# Reviewing a minibinder against an EthD domain-containing protein

The site on this bacterial EthD domain-containing protein poses a mixed chemical problem. Hydrophobic side chains lie among lysines, arginines and a glutamate, spread over helices, strands and a loop. A binder has to cover the nonpolar surface without stranding charges or backbone groups that would otherwise interact with water.

Target sequence: MTDHQGLLLFMADIDAKREDEFNRWYEEEHVPERLAIPGFLRACRYKAVVGAPRYLALYEVVSPDVFSSAEYLRYLKGPGETAGTKSILTSTTNVTRNIYMKISERRA

Starting binder, 79 residues: SNKKYTLKEMEKIAKEILKKADKKQSIETLKENLKILAYFFLQLANAPYDKETYELGYFLYSVFEKVLKVLKEKIKEAQ

The predicted pose of the binder on its target:
């Protein structure tokens, strides 16, 4: 069983009139596209109950090295990024994107 | 953690990497340059989504592809 050692955090607000489009794009296109990249293991999305920005996506990956791969990088403001993704992401604000290495894990 | 770079700094460094990218460079240098370019991509992903950042992204990816091609050819010839 492959354990995840890396995490990508993406947080953003989205223009209110595009919020439904943003959520459909995420579920129908973006998450499946990311999960198809070698080393991506799991994706979870959250909507803020308290705090900001309103949306959070977490991607568990085998290792942070995944984010230096050609298979991933082609999707970042480059030739793999779809017109739909560019349109949606252009409407995002308060964006935070961080990469972490797991340093511990415990289960209840 | 890594230094934050301006868009102009990223472009300047990437142009230098592109100019020097050939089989005369060591495997170690080619790999290090790929890491630098990957870092620029990751920083650029958090930059504003505007024309300037997309144009830089396309350029950075073209340099990354070139360096990666040279590296793969060099490794294949060493086998």

All structures and binding changes here are computed from modelled interfaces, not measured. Each step makes one or more swaps in the incumbent, the best binder so far, and is compared with it.

## The helical faces and their connecting loop

Step 1 combines A38→E in binder helix 2 with Y54→K in helix 3, and predicted affinity is far lower. Originally A38 rests against target S68, and Y54 against target K77, E81 and K86. The variant has no reliable pose, so its contacts cannot be read. A lysine between two target lysines might be repelled, but the new glutamate could also be responsible.

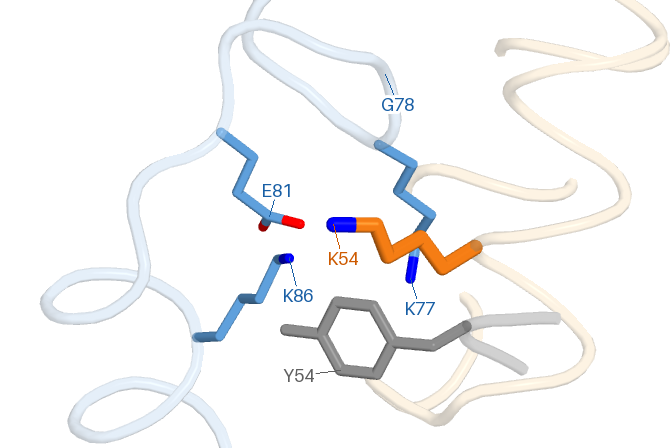
Y54→K beside target K77, E81 and K86, with the old side chain gray, the new one orange and target residues blue. In every panel, a dashed line is a polar contact in that particular model; the discussion ignores those that don't recur across predictions.

Step 2 tries F41→W, Y49→F and Y58→H, which the calculation disfavors. In the incumbent, helix 2's F41 covers target L73 and L76, the loop's Y49 meets target K77, L89 and T90, and helix 3's Y58 lies on target G78. Again the pose is too uncertain to explain the result, and the starting design stays.

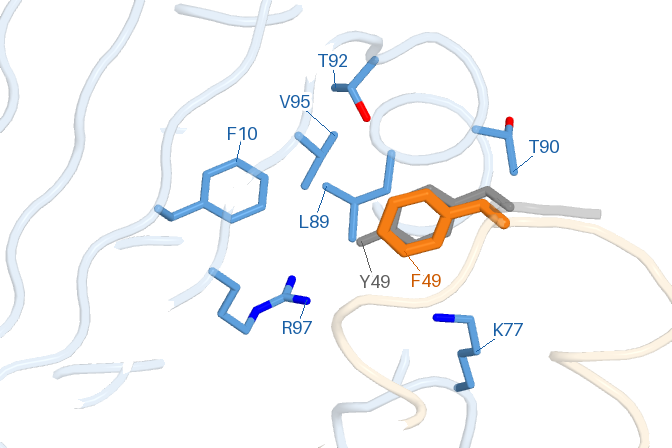
Y49→F with target K77, L89, T90 and R97.

## Helix 2 and the loop that follows it

With L42→N and Y58→H in step 3, the binder is more likely to bind, by the model, and both swaps are kept. L42 only leans on target I99, whereas N42 hydrogen-bonds to target R97 and the backbone of F67, using an amide that can both donate and accept. H58 still covers target G78, adds P79 and makes a backbone-to-backbone hydrogen bond with K77. These gains plausibly outweigh some lost packing at binder A45 and N46, though neither swap is tested alone.

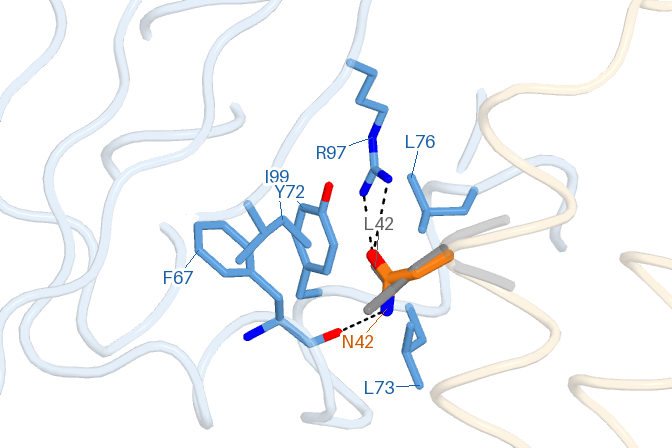
L42→N among target F67, R97 and I99.

Step 4 makes the single swap Y49→P, and predicted affinity rises, giving a new incumbent. By now the tyrosine spans target K77, E81, K86, L89 and T90 and hydrogen-bonds to E81. Proline touches only T90, but binder Y54 picks up a hydrogen bond to E81, and A45 regains target L76. Proline may stiffen the loop or leave Y54 more room, so fewer contacts at one position need not be a loss.

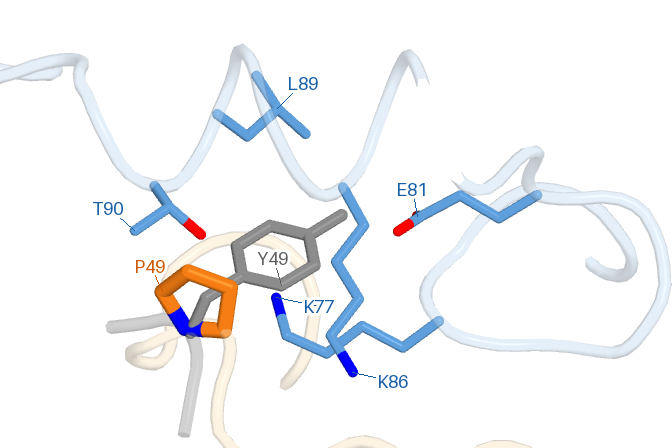
Y49→P near target E81, K86, L89 and T90.

The calculation disfavors step 5, which brings F41→L, L44→I and A45→L to helix 2. L41 keeps target L73 but loses L76, and L45 touches the same L76 and R97 as the alanine. Backbone hydrogen bonds to target K77 vanish at binder positions 44, 45 and 47. The reshaped helix end may no longer sit close enough to that lysine, and the swaps are dropped.

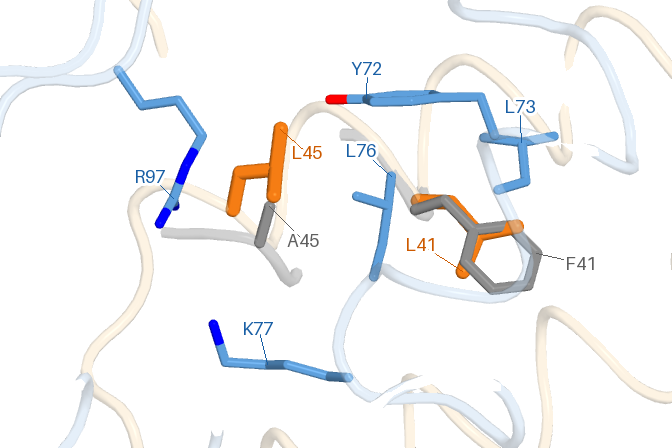
A45→L and F41→L facing target L73, L76, K77 and R97.

Step 6 introduces A38→F and L44→F, leaving the binder much less likely to bind, by the model. F38 adds target F67 to the alanine's S68 contact, while F44 still touches target K77 but loses the backbone hydrogen bond. Binder N42 also loses its backbone-mediated bonds to target F67 and R97. The rings may wedge helix 2 away from its polar partners, and neither is kept.

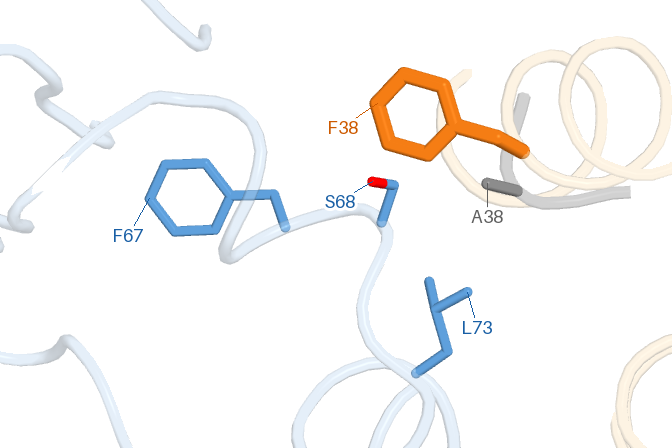
A38→F beside target F67, S68 and L73.

## Helix 3 against the target's loop

Step 7 tests Y54→E alone, and predicted affinity falls. Tyrosine lies across target K77, E81 and K86 and hydrogen-bonds to E81. Glutamate forms a salt bridge with K86 but gives up the other partners, and binder L44 loses its backbone bond to K77. One ion pair seems a poor trade for a ring that serves residues of both charges, so Y54 stays.

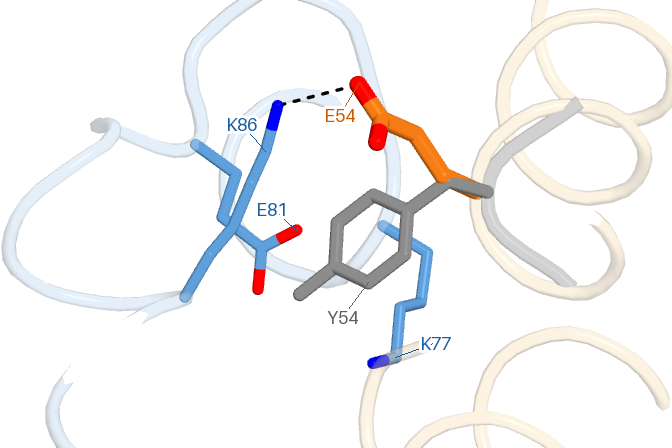
Y54→E with target K77, E81 and K86.

P49→L and H58→Y, paired in step 8, are strongly disfavored by the calculation and discarded. Leucine adds target L89 to proline's T90 contact. Y58 keeps target G78 and P79 and makes a backbone bond with K77, while binder A47 loses its own bond to that lysine. Removing proline may loosen the loop, but these modest contact changes do not account for so large a drop.

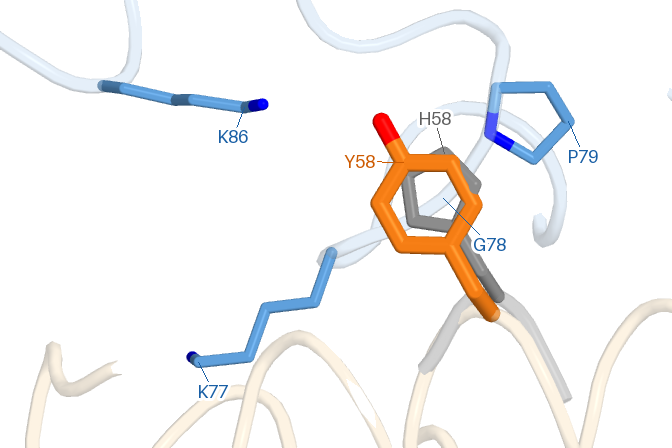
H58→Y over target K77, G78 and P79.

Step 9 makes T53→E, H58→M and Y61→F, and the calculation favors the set, which carries forward. Where threonine only touches target K77, E53 adds a salt bridge, and the backbone of binder P48 gains a hydrogen bond to the same lysine. M58 covers target G78 and P79 as histidine does, and F61 keeps tyrosine's contacts with target A70, L73, R74 and P79. The charge pair is the most visible gain, but the two less polar side chains may contribute too.

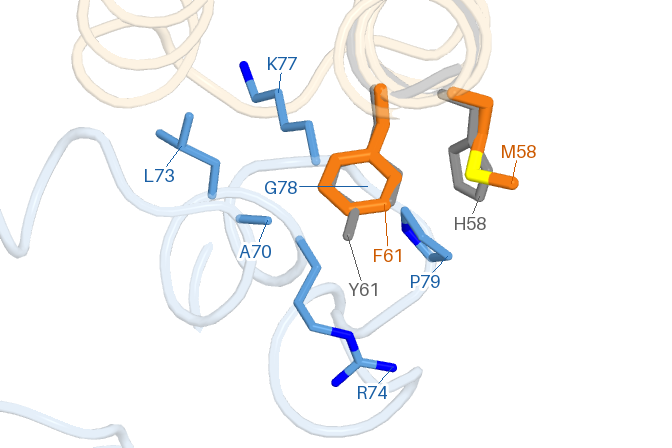
Y61→F and H58→M along target A70, L73, R74, G78 and P79.

## Around the target's R97 and K77

N46→I, in helix 2, leaves predicted affinity essentially unchanged in step 10. Asparagine only grazes target R97, and isoleucine does little more with R97 and V95, while binder P48 loses its bond to K77. The position appears peripheral, and N46 remains.

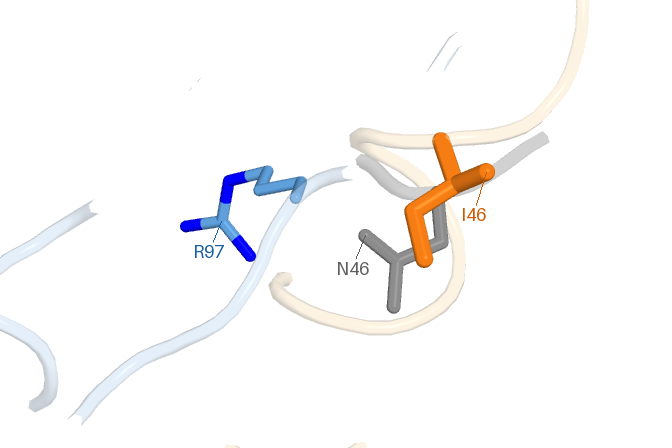
N46→I next to target R97.

Step 11 tries N42→D, and the binder is about as likely to bind, by the model. Aspartate forms a salt bridge with target R97 but, lacking the amide's donor, gives up the bond to F67's backbone. Binder P48's bond to target K77 goes as well. Gains and losses seem to cancel, so the incumbent holds.

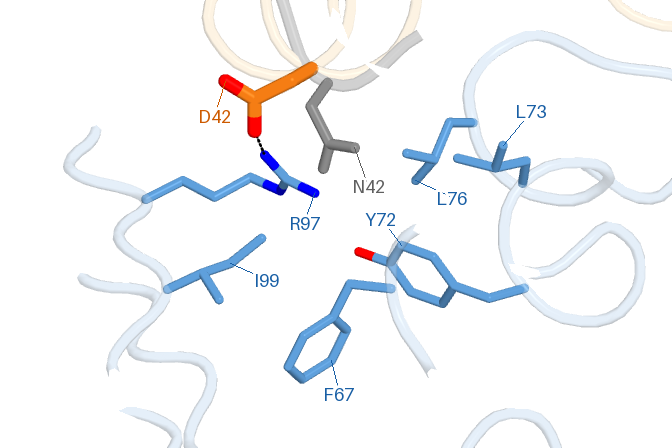
N42→D near target F67 and R97.

Step 12 pairs F41→S with the loop swap A47→E, and predicted affinity is higher, so both enter the incumbent. Serine scarcely reaches target L73 and L76, which phenylalanine covers, and E47 makes the same backbone bond to target K77 as alanine. Elsewhere, binder A38 reaches target L73, and M58 gains a backbone bond with K77. Removing the ring may let the helices settle closer, or the added negative charge may suit this lysine-rich surface; the pair cannot be separated.

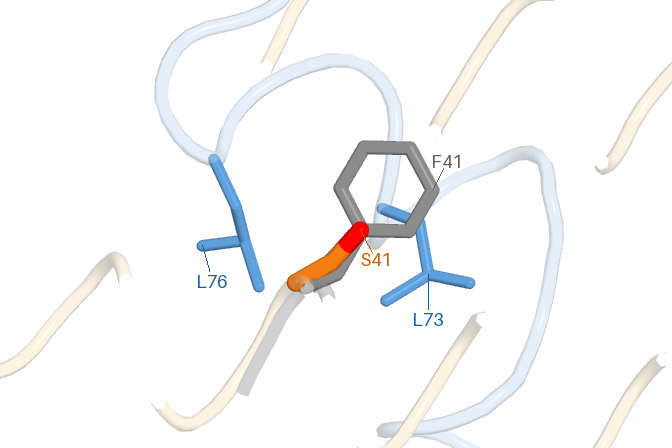
F41→S opposite target L73 and L76.

## The two flanks of the interface

The calculation is largely indifferent to F64→Y, in helix 3, at step 13. Both rings lie on target A70 and L73, and the hydroxyl adds a hydrogen bond to target S68's backbone. That bond may merely replace one to water, and F64 is retained.

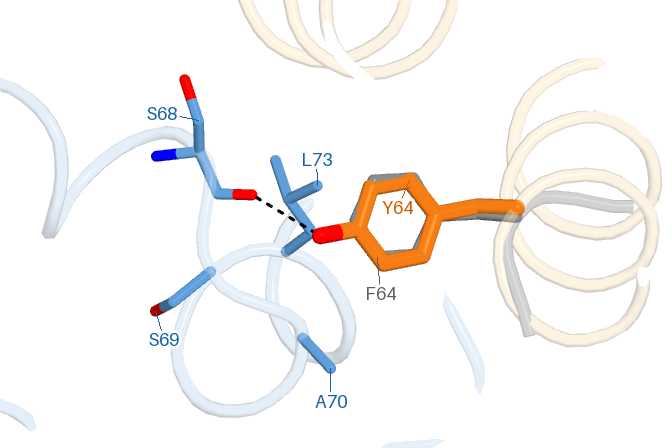
F64→Y beside target S68, A70 and L73.

In step 14, L44→Y, E47→D and Y54→R send predicted affinity sharply down and are rejected. All three original residues engage target K77, the first two through their backbones, and Y54 also meets E81 and K86. No dependable pose emerges. Arginine among lysines is a suspect, echoing step 1, but neither step isolates the positive charge.

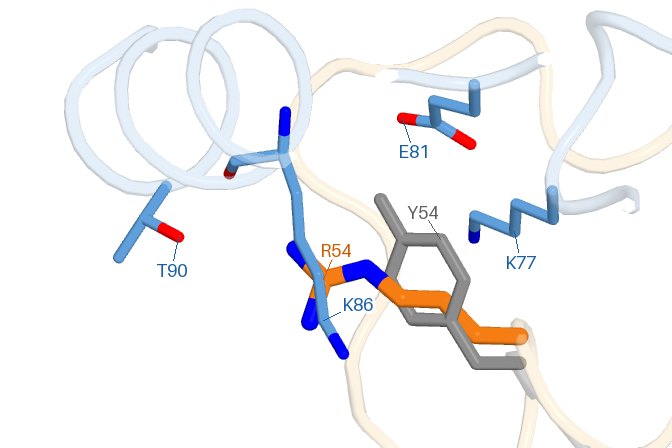
Y54→R, laid onto the earlier design's pose, with target K77, E81 and K86.

Step 15 combines E47→M and F64→W, and by the model the binder is far less likely to bind, so the incumbent stands. M47 preserves the backbone bond to target K77 but removes a negative charge. W64 adds target S69 to phenylalanine's A70 and L73, while binder F61 loses A70. Crowding or weaker electrostatic attraction could contribute, though the contacts barely explain the size of the fall.

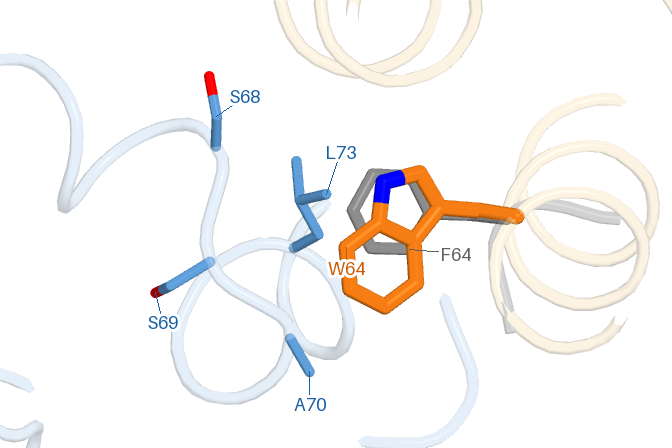
F64→W against target S69, A70 and L73.

Step 16 applies K4→I and P49→Y, with no appreciable shift in predicted affinity, and neither is adopted. Position 4, in a binder loop, has no lasting target contact either way. Proline touches target L89 and T90, whereas tyrosine reaches K77, E81, K86 and L89 and hydrogen-bonds to E81. However, binder E53 loses its salt bridge to K77, and A38 loses target L73. Set beside step 4, this suggests that proline's advantage depends on the surrounding sequence.

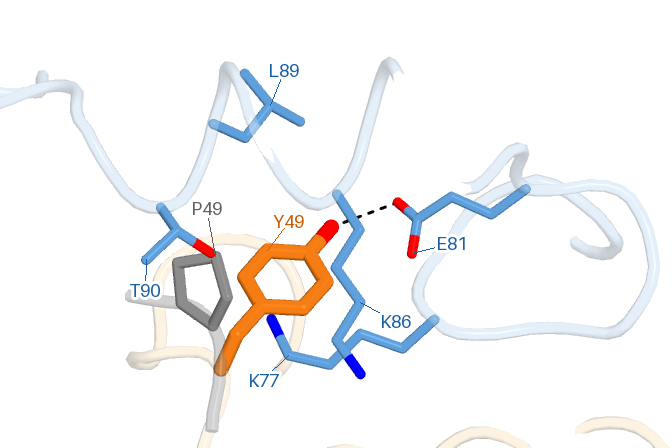
P49→Y with target K77, E81, K86, L89 and T90.

## The assembled interface

The best design is the incumbent from step 12, carrying F41→S, L42→N, A47→E, Y49→P, T53→E, Y58→M and Y61→F. Its modelled interface is confident, and its predicted affinity is far higher than the starting design's.

Final binder: SNKKYTLKEMEKIAKEILKKADKKQSIETLKENLKILAYFSNQLANEPPDKEEYELGMFLFSVFEKVLKVLKEKIKEAQ

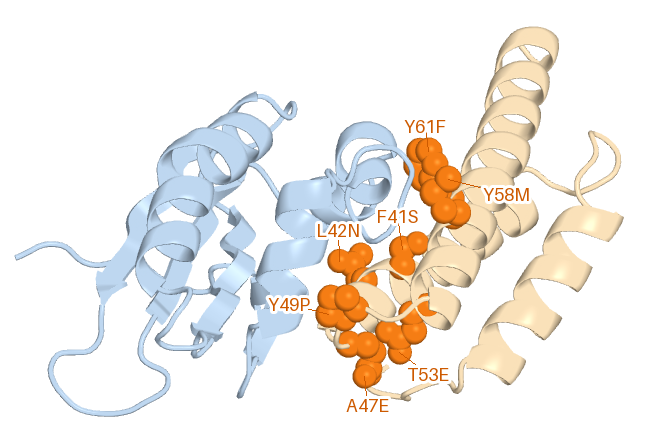
The whole final complex, with the target pale blue, the binder pale orange and side chains that differ from the start as orange spheres.

## What this target wants

The predictions favor a binder organized around target K77, with backbone hydrogen bonds from binder positions 44, 47, 48 and 58 and a glutamate at 53. Binder 54 is best as tyrosine, spanning target K77, E81 and K86. At 42, asparagine or aspartate suits target R97, with asparagine also reaching the backbone of F67.

On the nonpolar side, the favored design lays methionine 58 over target G78 and P79, and phenylalanines 61 and 64 over target A70 and L73, with tyrosine tolerated at 64. It keeps small residues at 38, 41 and 45 and proline at 49, although tyrosine there can do about as well.

The calculation argues against glutamate at 54. On the weaker evidence of combined swaps, it also discourages positive charge there, extra bulk at 38, 41, 44 or 45, and tryptophan at 64. Be wary of any added contact that costs the hydrogen bonds around target K77 and R97.